The target is a protein of the polyketide cyclase/dehydrase and lipid transport superfamily from Actinidia rufa, possibly a single domain of it. The binder is an antibody Fv, numbered sequentially along each chain.

Target: MAEATPVRWTGTVTAKVESFSRAQVWPYLEDFGGLYKIDPLADISYALEGVYGQPGLIRFCAASTTTETGETKILWFHEKLLAMDPTTYSYNYEVLENNVGFTYCKSSFKVVPIDGDEALGSQIEWTYVSDPFEGKTPDHFVRLFQHQSPSHGKEY

Starting design: VH: EVQLVESGGGLVQPGGSLRLSCVASGFTFSIHEMNWVRQAPGKGLEWLSYISSEEYIIYYADSVKGRFTISRDNAKNSMYLQMNSLRAEDTAVYYCVRDKDYLIDDDDDDDGESWGQGTLVTVSS VL: DIVMTQSPLSLPVTPGEPASISCRSSQSLQRNRIILFDWYLQKPGQSPQLLIYLASNRDSGVPDRFSGSGSGTDFTLKISRVEAEDVGVYYCMQRFPRSTFGQGTRLEIK

Modelled complex:
């Protein structure tokens, strides 16, 4: 049976954490279930299954939004930790069940110095590889997940 | 129209086994979280088990953990409950339940919570 | 597991008058902006139906005489004017992660 390789969207979104070293930022990302502590758009995040810090750990993440009619909608994800490397301040995960429409999505977070200079602070790089959403473009996908951006996503 | 049809209920002796089935139609079964809930005659509702759409997450109530196994076959639009070591207190109507989907997109799909009509299990010697 | 305690367990009501049902959870159900709490109605001879979700949102087709309120551990379902079709057993339920139901409140017409 021939394998069909889908066209994948890839990209990187960054957010600056000025005046904080990578060692100061990393513990917030290392806590896989504690995403709500660093992501202002996350309402819920917690570990569901697995062992803290080890591959196979699954987290639940959710955010609420309000429709034009005042109805509350919940975006949610189950995400599985694939690998974590404290020496490079990075981890990889994949999206499992979700109600947003993801089918294949693997992502990573990495903490790097701003412009290579730890004195300026750190930045969090979110990198993704995802199947396209039907009828959408990569720009639409990036805007959907700009949770690390200083811009206010709900305004759009 | 969303439909959930349970089957496999019946009379069984204590210590016996029974397998319940739930066949779904009218929606995309493979993306929905599913549950089993039971109601003993004249009693309240008791949640029993949850299964995520791709089976990564499965939960059981303490009352059935170790005796009951939830499963699904998304190709057949079906969910199952294997019930072993049955007891008199397992006598109940068993409901197949599709969770409400809080999804923001896809205005064409029904996102409401749906319950089947239930199937009766009687555990009696 | 989170214990859900309803009161009253039996609620006789005169048609046209208001009714109120309380539910208390053993732990907070508040998760920032999200409250993992629902109300259900089971009419005689029927399967249960979702009535209110996330504490205060009416499900599709639910009349506006039903309203839900509360946060933390204390929740209330109100019916502004009870009608004959409202007869049944009302259940509160928490959704996380192992759902649990309250004992039920039987609403009857006096």
């Amino acid at each position: 049976m021939a394998e069909a390789t889908p066209v994948r969207w890839t990209g990187t979104v960054t957010a600056k954490v000025e005046s904080f070293s990578r060692a100061q930022v990393w513990p917030y990302l290392e806590d896989f279930g504690g995403l709500y502590k660093i992501d202002p758009l996350a309402d819920i995040s917690y570990a569901l299954e697995g062992v803290y810090g080890q591959p196979g750990l699954i987290r639940f993440c959710a955010a609420s939004t309000t429709t034009e009619t005042g109805e509350t909608k919940i975006l949610w994800f189950h995400e599985k930790l694939l690998a974590m490397d404290p020496t490079t301040y990075s981890y990889n995960y994949e999206v499992l069940e979700n109600n947003v429409g993801f089918t294949y999505c693997k992502s990573s977070f990495k903490v790097v110095p701003i412009d290579g200079d730890e004195a300026l602070g750190s930045q969090i790089e979110w990198t993704y590889v995802s199947d396209p959403f039907e009828g959408k473009t990569p720009d639409h996908f990036v805007r959907l997940f700009q949770h690390q951006s200083p811009s206010h996503g709900k305004e759009y | 129209e969303v439909q959930l049809v349970e089957s496999g209920g019946g009379l069984v002796q204590p210590g016996g086994s029974l397998r319940l089935s739930c066949v779904a139609s009218g929606f995309t079964f493979s993306i929905h979280e599913m549950n089993w809930v039971r109601q003993a005659p004249g009693k309240g509702l008791e949640w029993l088990s949850y299964i995520s759409s791709e089976e990564y997450i499965i939960y059981y109530a303490d009352s059935v953990k170790g005796r009951f196994t939830i499963s699904r076959d998304n190709a057949k639009n079906s969910m199952y409950l294997q019930m072993n070591s049955l007891r008199a207190e397992d006598t109940a109507v068993y409901y197949c339940v599709r969770d409400k989907d809080y999804l923001i997109d896809d205005d064409d799909d029904d996102d409401g919570e749906s319950w089947g009509q239930g199937t009766l299990v009687t555990v009696s010697s | 597991d989170i214990v859900m305690t309803q009161s009253p367990l039996s609620l006789p009501v005169t048609p046209g008058e208001p009714a109120s049902i309380s539910c208390r959870s053993s732990q907070s159900l508040q998760r920032n902006r999200i409250i993992l709490f629902d109300w259900y109605l089971q009419k005689p001879g029927q399967s249960p139906q979702l009535l209110i979700y996330l504490a205060s949102n009416r499900d599709s087709g639910v009349p506006d005489r039903f309203s839900g309120s509360g946060s933390g551990t204390d929740f209330t379902l109100k019916i502004s004017r009870v009608e004959a079709e409202d007869v049944g057993v009302y259940y509160c339920m928490q959704r996380f992660p192992r759902s649990t139901f309250g004992q039920g409140t039987r609403l009857e017409i006096k």

The site lies mostly on the target's strands. The heavy chain faces target Glu97, Trp76 and the loop around Asn99, the light chain faces target Asp43, Ile44 and Tyr46, and both reach target Ile74.

Each round alters the template, meaning the best design so far. Every structure and every effect on binding here is a computational prediction, not a measurement.

## Round 1

Computationally, the binder carrying heavy-chain Y56M and light-chain R33K binds far less well than the template. Originally, Tyr56 rests against target Leu96 and Glu97, while Arg33 forms a salt bridge with target Asp43 and a hydrogen bond to Ser64. The variant has no reliable placement, and either change could be responsible.

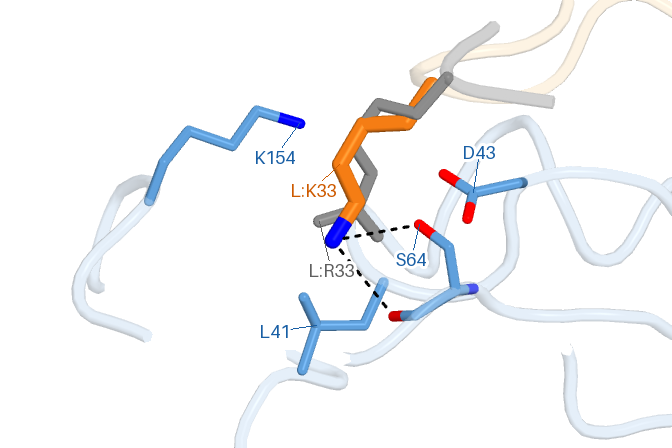
Light-chain R33K near target Asp43 and Ser64, with the old side chain gray, the new one orange and target residues blue. Only one of the repeated predictions is pictured each time, with dashes for its possible hydrogen bonds; only those that persist from model to model count as bonds in the text.

## Round 2

According to the prediction, the heavy-chain S52N variant binds about as well as the template, which is kept. Asparagine, also small and polar, preserves serine's hydrogen bond to target Glu97. Shifts nearby may cancel out: heavy-chain Tyr56 trades its hydrogen bond to Glu97 for one to target His78, while heavy-chain Glu33 leaves target Trp76 and, like Glu54, sits close to the similarly charged Glu97.

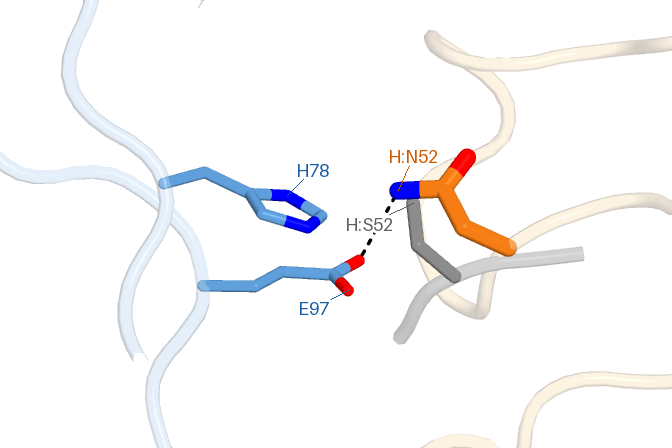
Heavy-chain S52N beside target His78 and Glu97.

## Round 3

The predicted effect of heavy-chain Y56E with Y59W on affinity is strongly detrimental. Glutamate replaces an aromatic ring beside the acidic target Glu97, and tryptophan enlarges a residue that only grazes target Leu48 and Glu49. Repulsion or crowding is plausible, but no dependable complex emerges to show either.

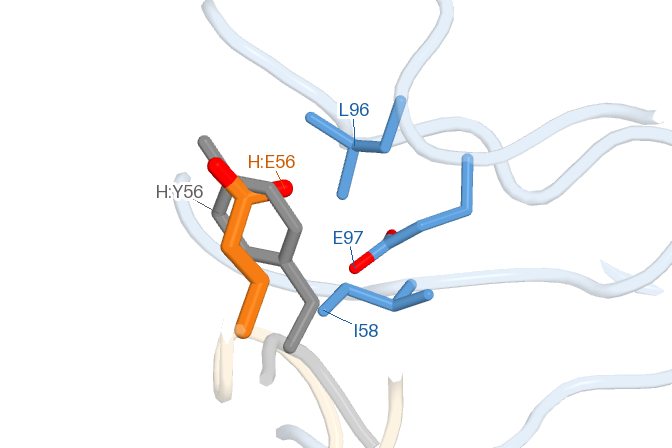
Heavy-chain Y56E near target Ile58, Leu96 and Glu97.

## Round 4

If heavy-chain Y56N is made alone, the binder is expected to bind much worse. The model cannot settle on a bound arrangement. Asparagine is short and polar, so it probably cannot replace the broad surface that tyrosine lays against target Leu96 and Glu97.

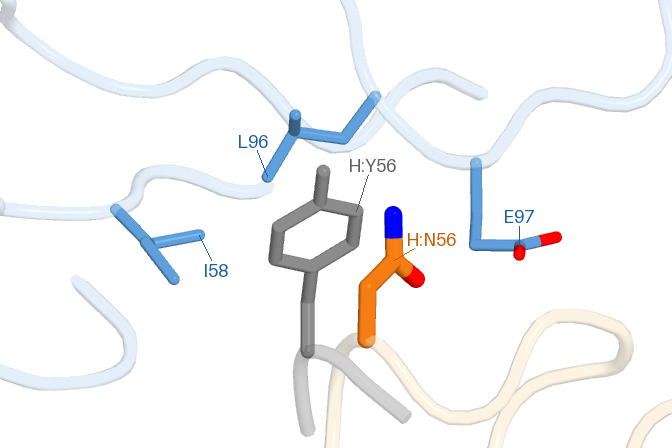
Heavy-chain Y56N with target Ile58, Leu96 and Glu97.

## Round 5

Computed affinity after heavy-chain Y50P and light-chain L54Y stands far below the template's. Tyr50 only brushes target His78, but proline could distort its strand. Leu54 lies against target Ile74, where tyrosine may be too bulky. The variant's position is uncertain, so both explanations are guesses.

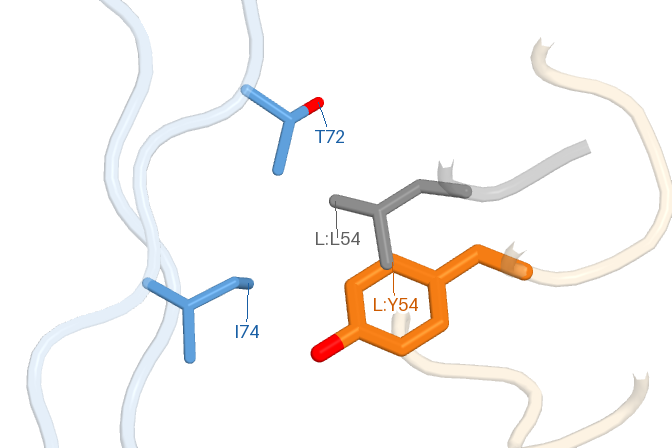
Light-chain L54Y near target Thr72 and Ile74.

## Round 6

Relative to the template, heavy-chain S52K makes a much poorer predicted binder, with no trustworthy docked structure. A positive charge might seem a good match for target Glu97. However, serine and asparagine both hydrogen-bond to it at short range, and lysine is probably too long for that space.

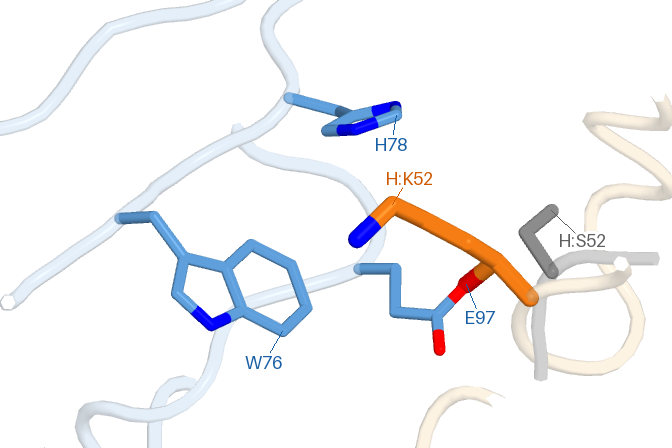
Heavy-chain S52K near target Trp76, His78 and Glu97.

## Round 7

Heavy-chain Y50N with light-chain F96L compares very unfavorably with the template in the computation. Two aromatic rings go at once: Tyr50 at the edge of target His78, and Phe96 against target Tyr46. No convincing complex results, and the two losses cannot be separated.

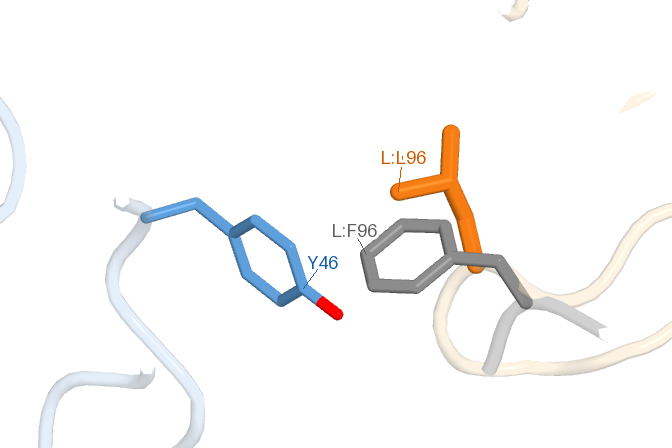
Light-chain F96L beside target Tyr46.

## Round 8

The light-chain I34V variant is predicted to bind far worse than the template. Ile34 nestles among target Asp43, Ile44, Ser64 and Ile74. Valine is just one carbon smaller, yet it yields no reliable binding geometry, which suggests that this spot needs to be filled closely.

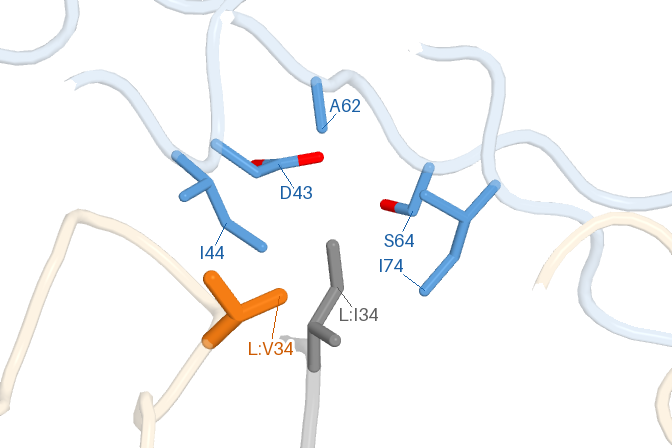
Light-chain I34V among target Asp43, Ile44, Ala62, Ser64 and Ile74.

## Round 9

For heavy-chain L103N, the expected effect on affinity is beneficial. Leucine leans on target Asn99 and Val100. Asparagine touches Leu75 and Asn99 instead, and adds a hydrogen bond to the Asn99 backbone. A similarly sized side chain that can pair with the loop's backbone seems to suit this spot. The variant becomes the template.

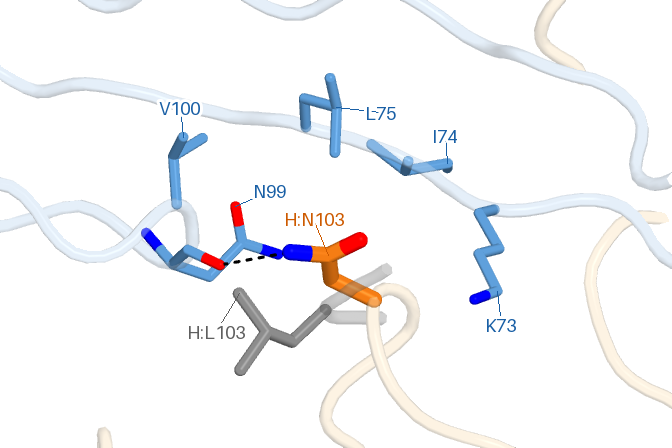
Heavy-chain L103N near target Leu75, Asn99 and Val100.

## Round 10

With light-chain N32K and P97L, the binder is predicted to bind better. Asn32 hydrogen-bonds to the backbone of target Asp43, whereas the longer lysine reaches the backbones of Tyr36, Asp39 and Ala42, whose carbonyl oxygens would suit its positive tip. Pro97 has no steady contact, while leucine meets target Tyr46. Either change may contribute, and both enter the template.

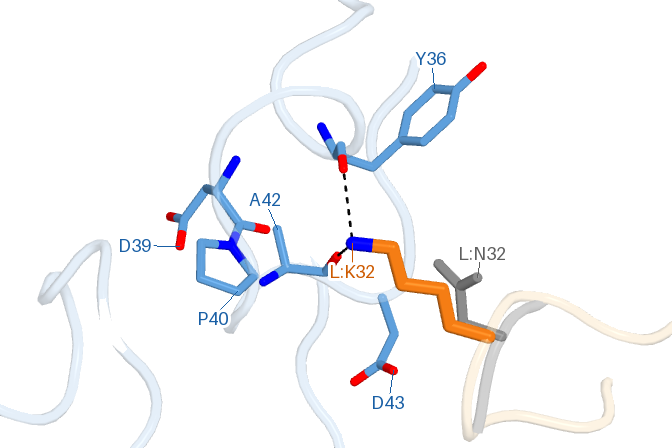
Light-chain N32K with target Tyr36, Asp39, Ala42 and Asp43.

## Round 11

Modelled affinity after heavy-chain Y56R falls below the template's. Arginine keeps tyrosine's contacts with target Leu96 and Glu97, and adds a salt bridge and a backbone hydrogen bond to Glu97. However, heavy-chain Glu54 now sits close to that same negative charge. This repulsion, or the missing ring, may outweigh the new bonds.

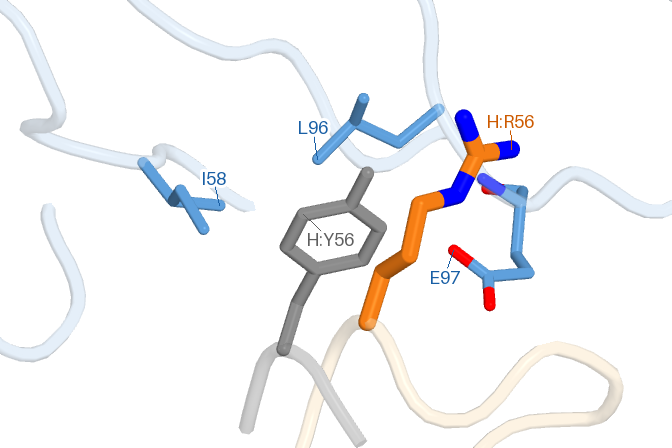
Heavy-chain Y56R beside target Leu96 and Glu97.

## Round 12

Heavy-chain E33V makes a poorer binder than the template, by prediction. Valine touches target Trp76 just as glutamate does, and light-chain Leu97 gains a contact with target Leu48. These contacts do not explain the decline.

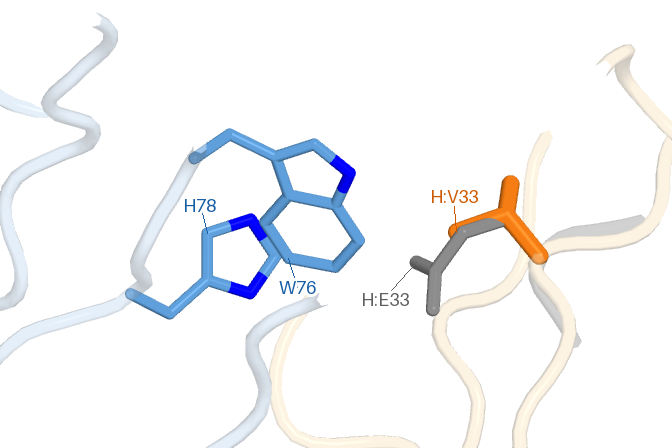
Heavy-chain E33V near target Trp76 and His78.

## Round 13

Computationally, the binder carrying light-chain I34T and L36S binds less well than the template. Ile34 touches target Asp43, Ile44, Ala62, Ser64 and Ile74, but threonine keeps only Ile44. Serine at 36 scarcely reaches Ile44, which leucine covers. The smaller polar pair probably leaves this patch underfilled, despite a new hydrogen bond from light-chain Asn57 to target Thr72.

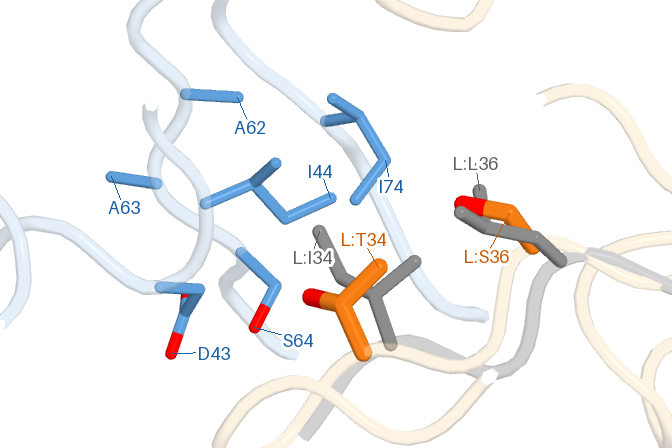
Light-chain I34T and L36S near target Asp43, Ile44, Ala62, Ser64 and Ile74.

## Round 14

According to the prediction, heavy-chain Y56N with light-chain L54P binds far worse than the template. The changes remove the ring beside target Leu96 and Glu97 and the leucine against target Thr72 and Ile74, and no credible placement is found. Y56N alone has a similar effect in round 4, so little can be learned about proline here.

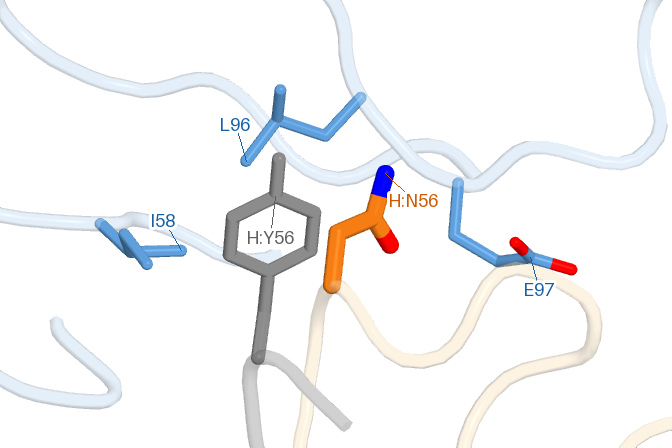
Heavy-chain Y56N near target Ile58, Leu96 and Glu97.

## Round 15

The computed effect of heavy-chain S52E is severely detrimental, leaving the complex poorly defined. Glutamate cannot normally donate serine's hydrogen bond to target Glu97 and would repel it. Since lysine also fares badly, the position appears to call for a small, neutral donor.

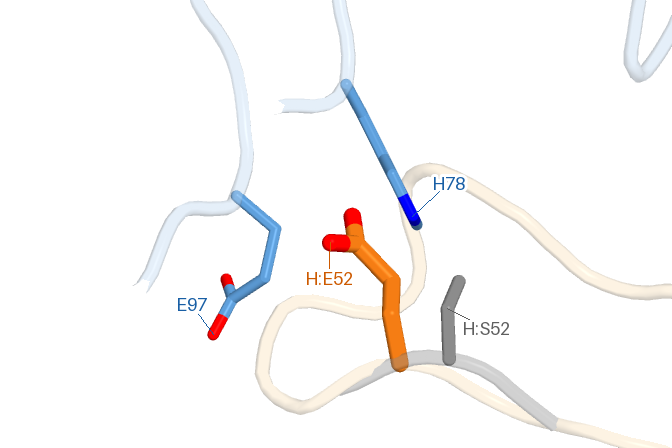
Heavy-chain S52E beside target His78 and Glu97.

## Round 16

If heavy-chain S53A and light-chain L54Q are made, binding is expected to be much worse, and the bound arrangement is uncertain. Ser53 hardly meets target Glu97, whereas Leu54 offers a nonpolar surface to target Thr72 and Ile74. Glutamine may suit that surface poorly, but Leu54 is never changed alone, so its role remains an inference.

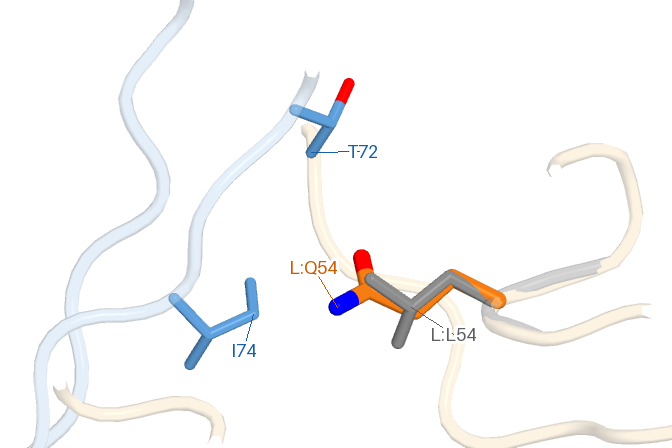
Light-chain L54Q, with the variant overlaid on the earlier design's pose, near target Thr72 and Ile74.

## Round 17

Predicted affinity after heavy-chain E54R and I57V stands above the template's. Arg54 retains the backbone hydrogen bond to target Glu97 and removes a negative charge from its neighborhood, though no salt bridge appears. Val57 keeps target Leu48 and His78 but lets go of Ile58. Charge relief is a plausible reason, although neither change is tested alone. Both are carried forward.

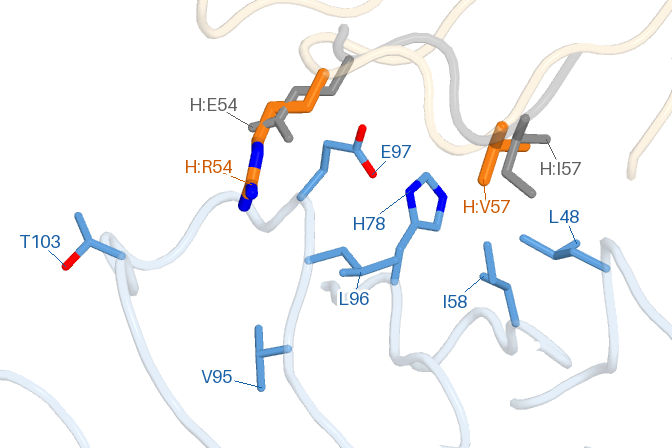
Heavy-chain E54R and I57V near target Leu48, Ile58, His78 and Glu97.

## What the predictions favor

The best design combines heavy-chain E54R, I57V and L103N with light-chain N32K and P97L. It is predicted to bind far better than the starting design, with a confidently modelled interface.

Final design: VH: EVQLVESGGGLVQPGGSLRLSCVASGFTFSIHEMNWVRQAPGKGLEWLSYISSREYVIYYADSVKGRFTISRDNAKNSMYLQMNSLRAEDTAVYYCVRDKDYNIDDDDDDDGESWGQGTLVTVSS VL: DIVMTQSPLSLPVTPGEPASISCRSSQSLQRKRIILFDWYLQKPGQSPQLLIYLASNRDSGVPDRFSGSGSGTDFTLKISRVEAEDVGVYYCMQRFLRSTFGQGTRLEIK

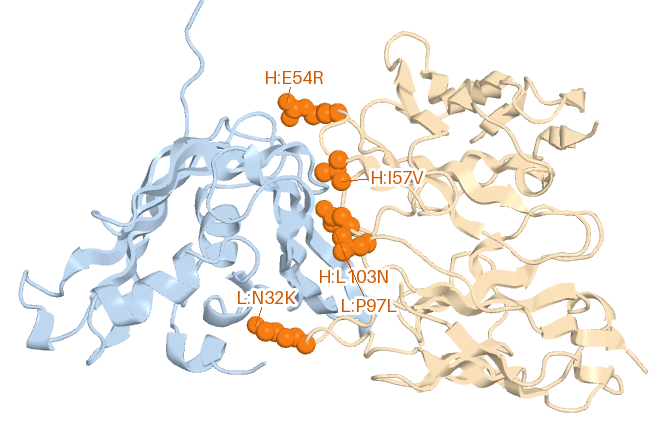
The whole final complex, with the target pale blue, the binder pale orange and side chains that differ from the start as orange spheres.

On the heavy chain, the predictions favor surrounding target Glu97 with a small neutral hydrogen-bond donor at 52, tyrosine at 56, and backbone hydrogen bonds from 54 to 56. Arginine at 54 is favored together with valine at 57. Glutamate is preferred to valine at 33, beside target Trp76, and asparagine to leucine at 103, where it bonds to the backbone of target Asn99.

On the light chain, they favor a full-sized isoleucine at 34, between target Ile44 and Ile74, and the pairing of Lys32, reaching the target's backbone, with Leu97 against target Tyr46. Arg33 at target Asp43 and the hydrophobic Leu36, Leu54 and Phe96 seem worth keeping, though each is changed only alongside another residue.

The predictions argue against long charged side chains at heavy-chain 52, removing the ring at heavy-chain 56, and shrinking light-chain 34. Near target Glu97, an opposite charge is not enough: the side chain apparently has to fit as well.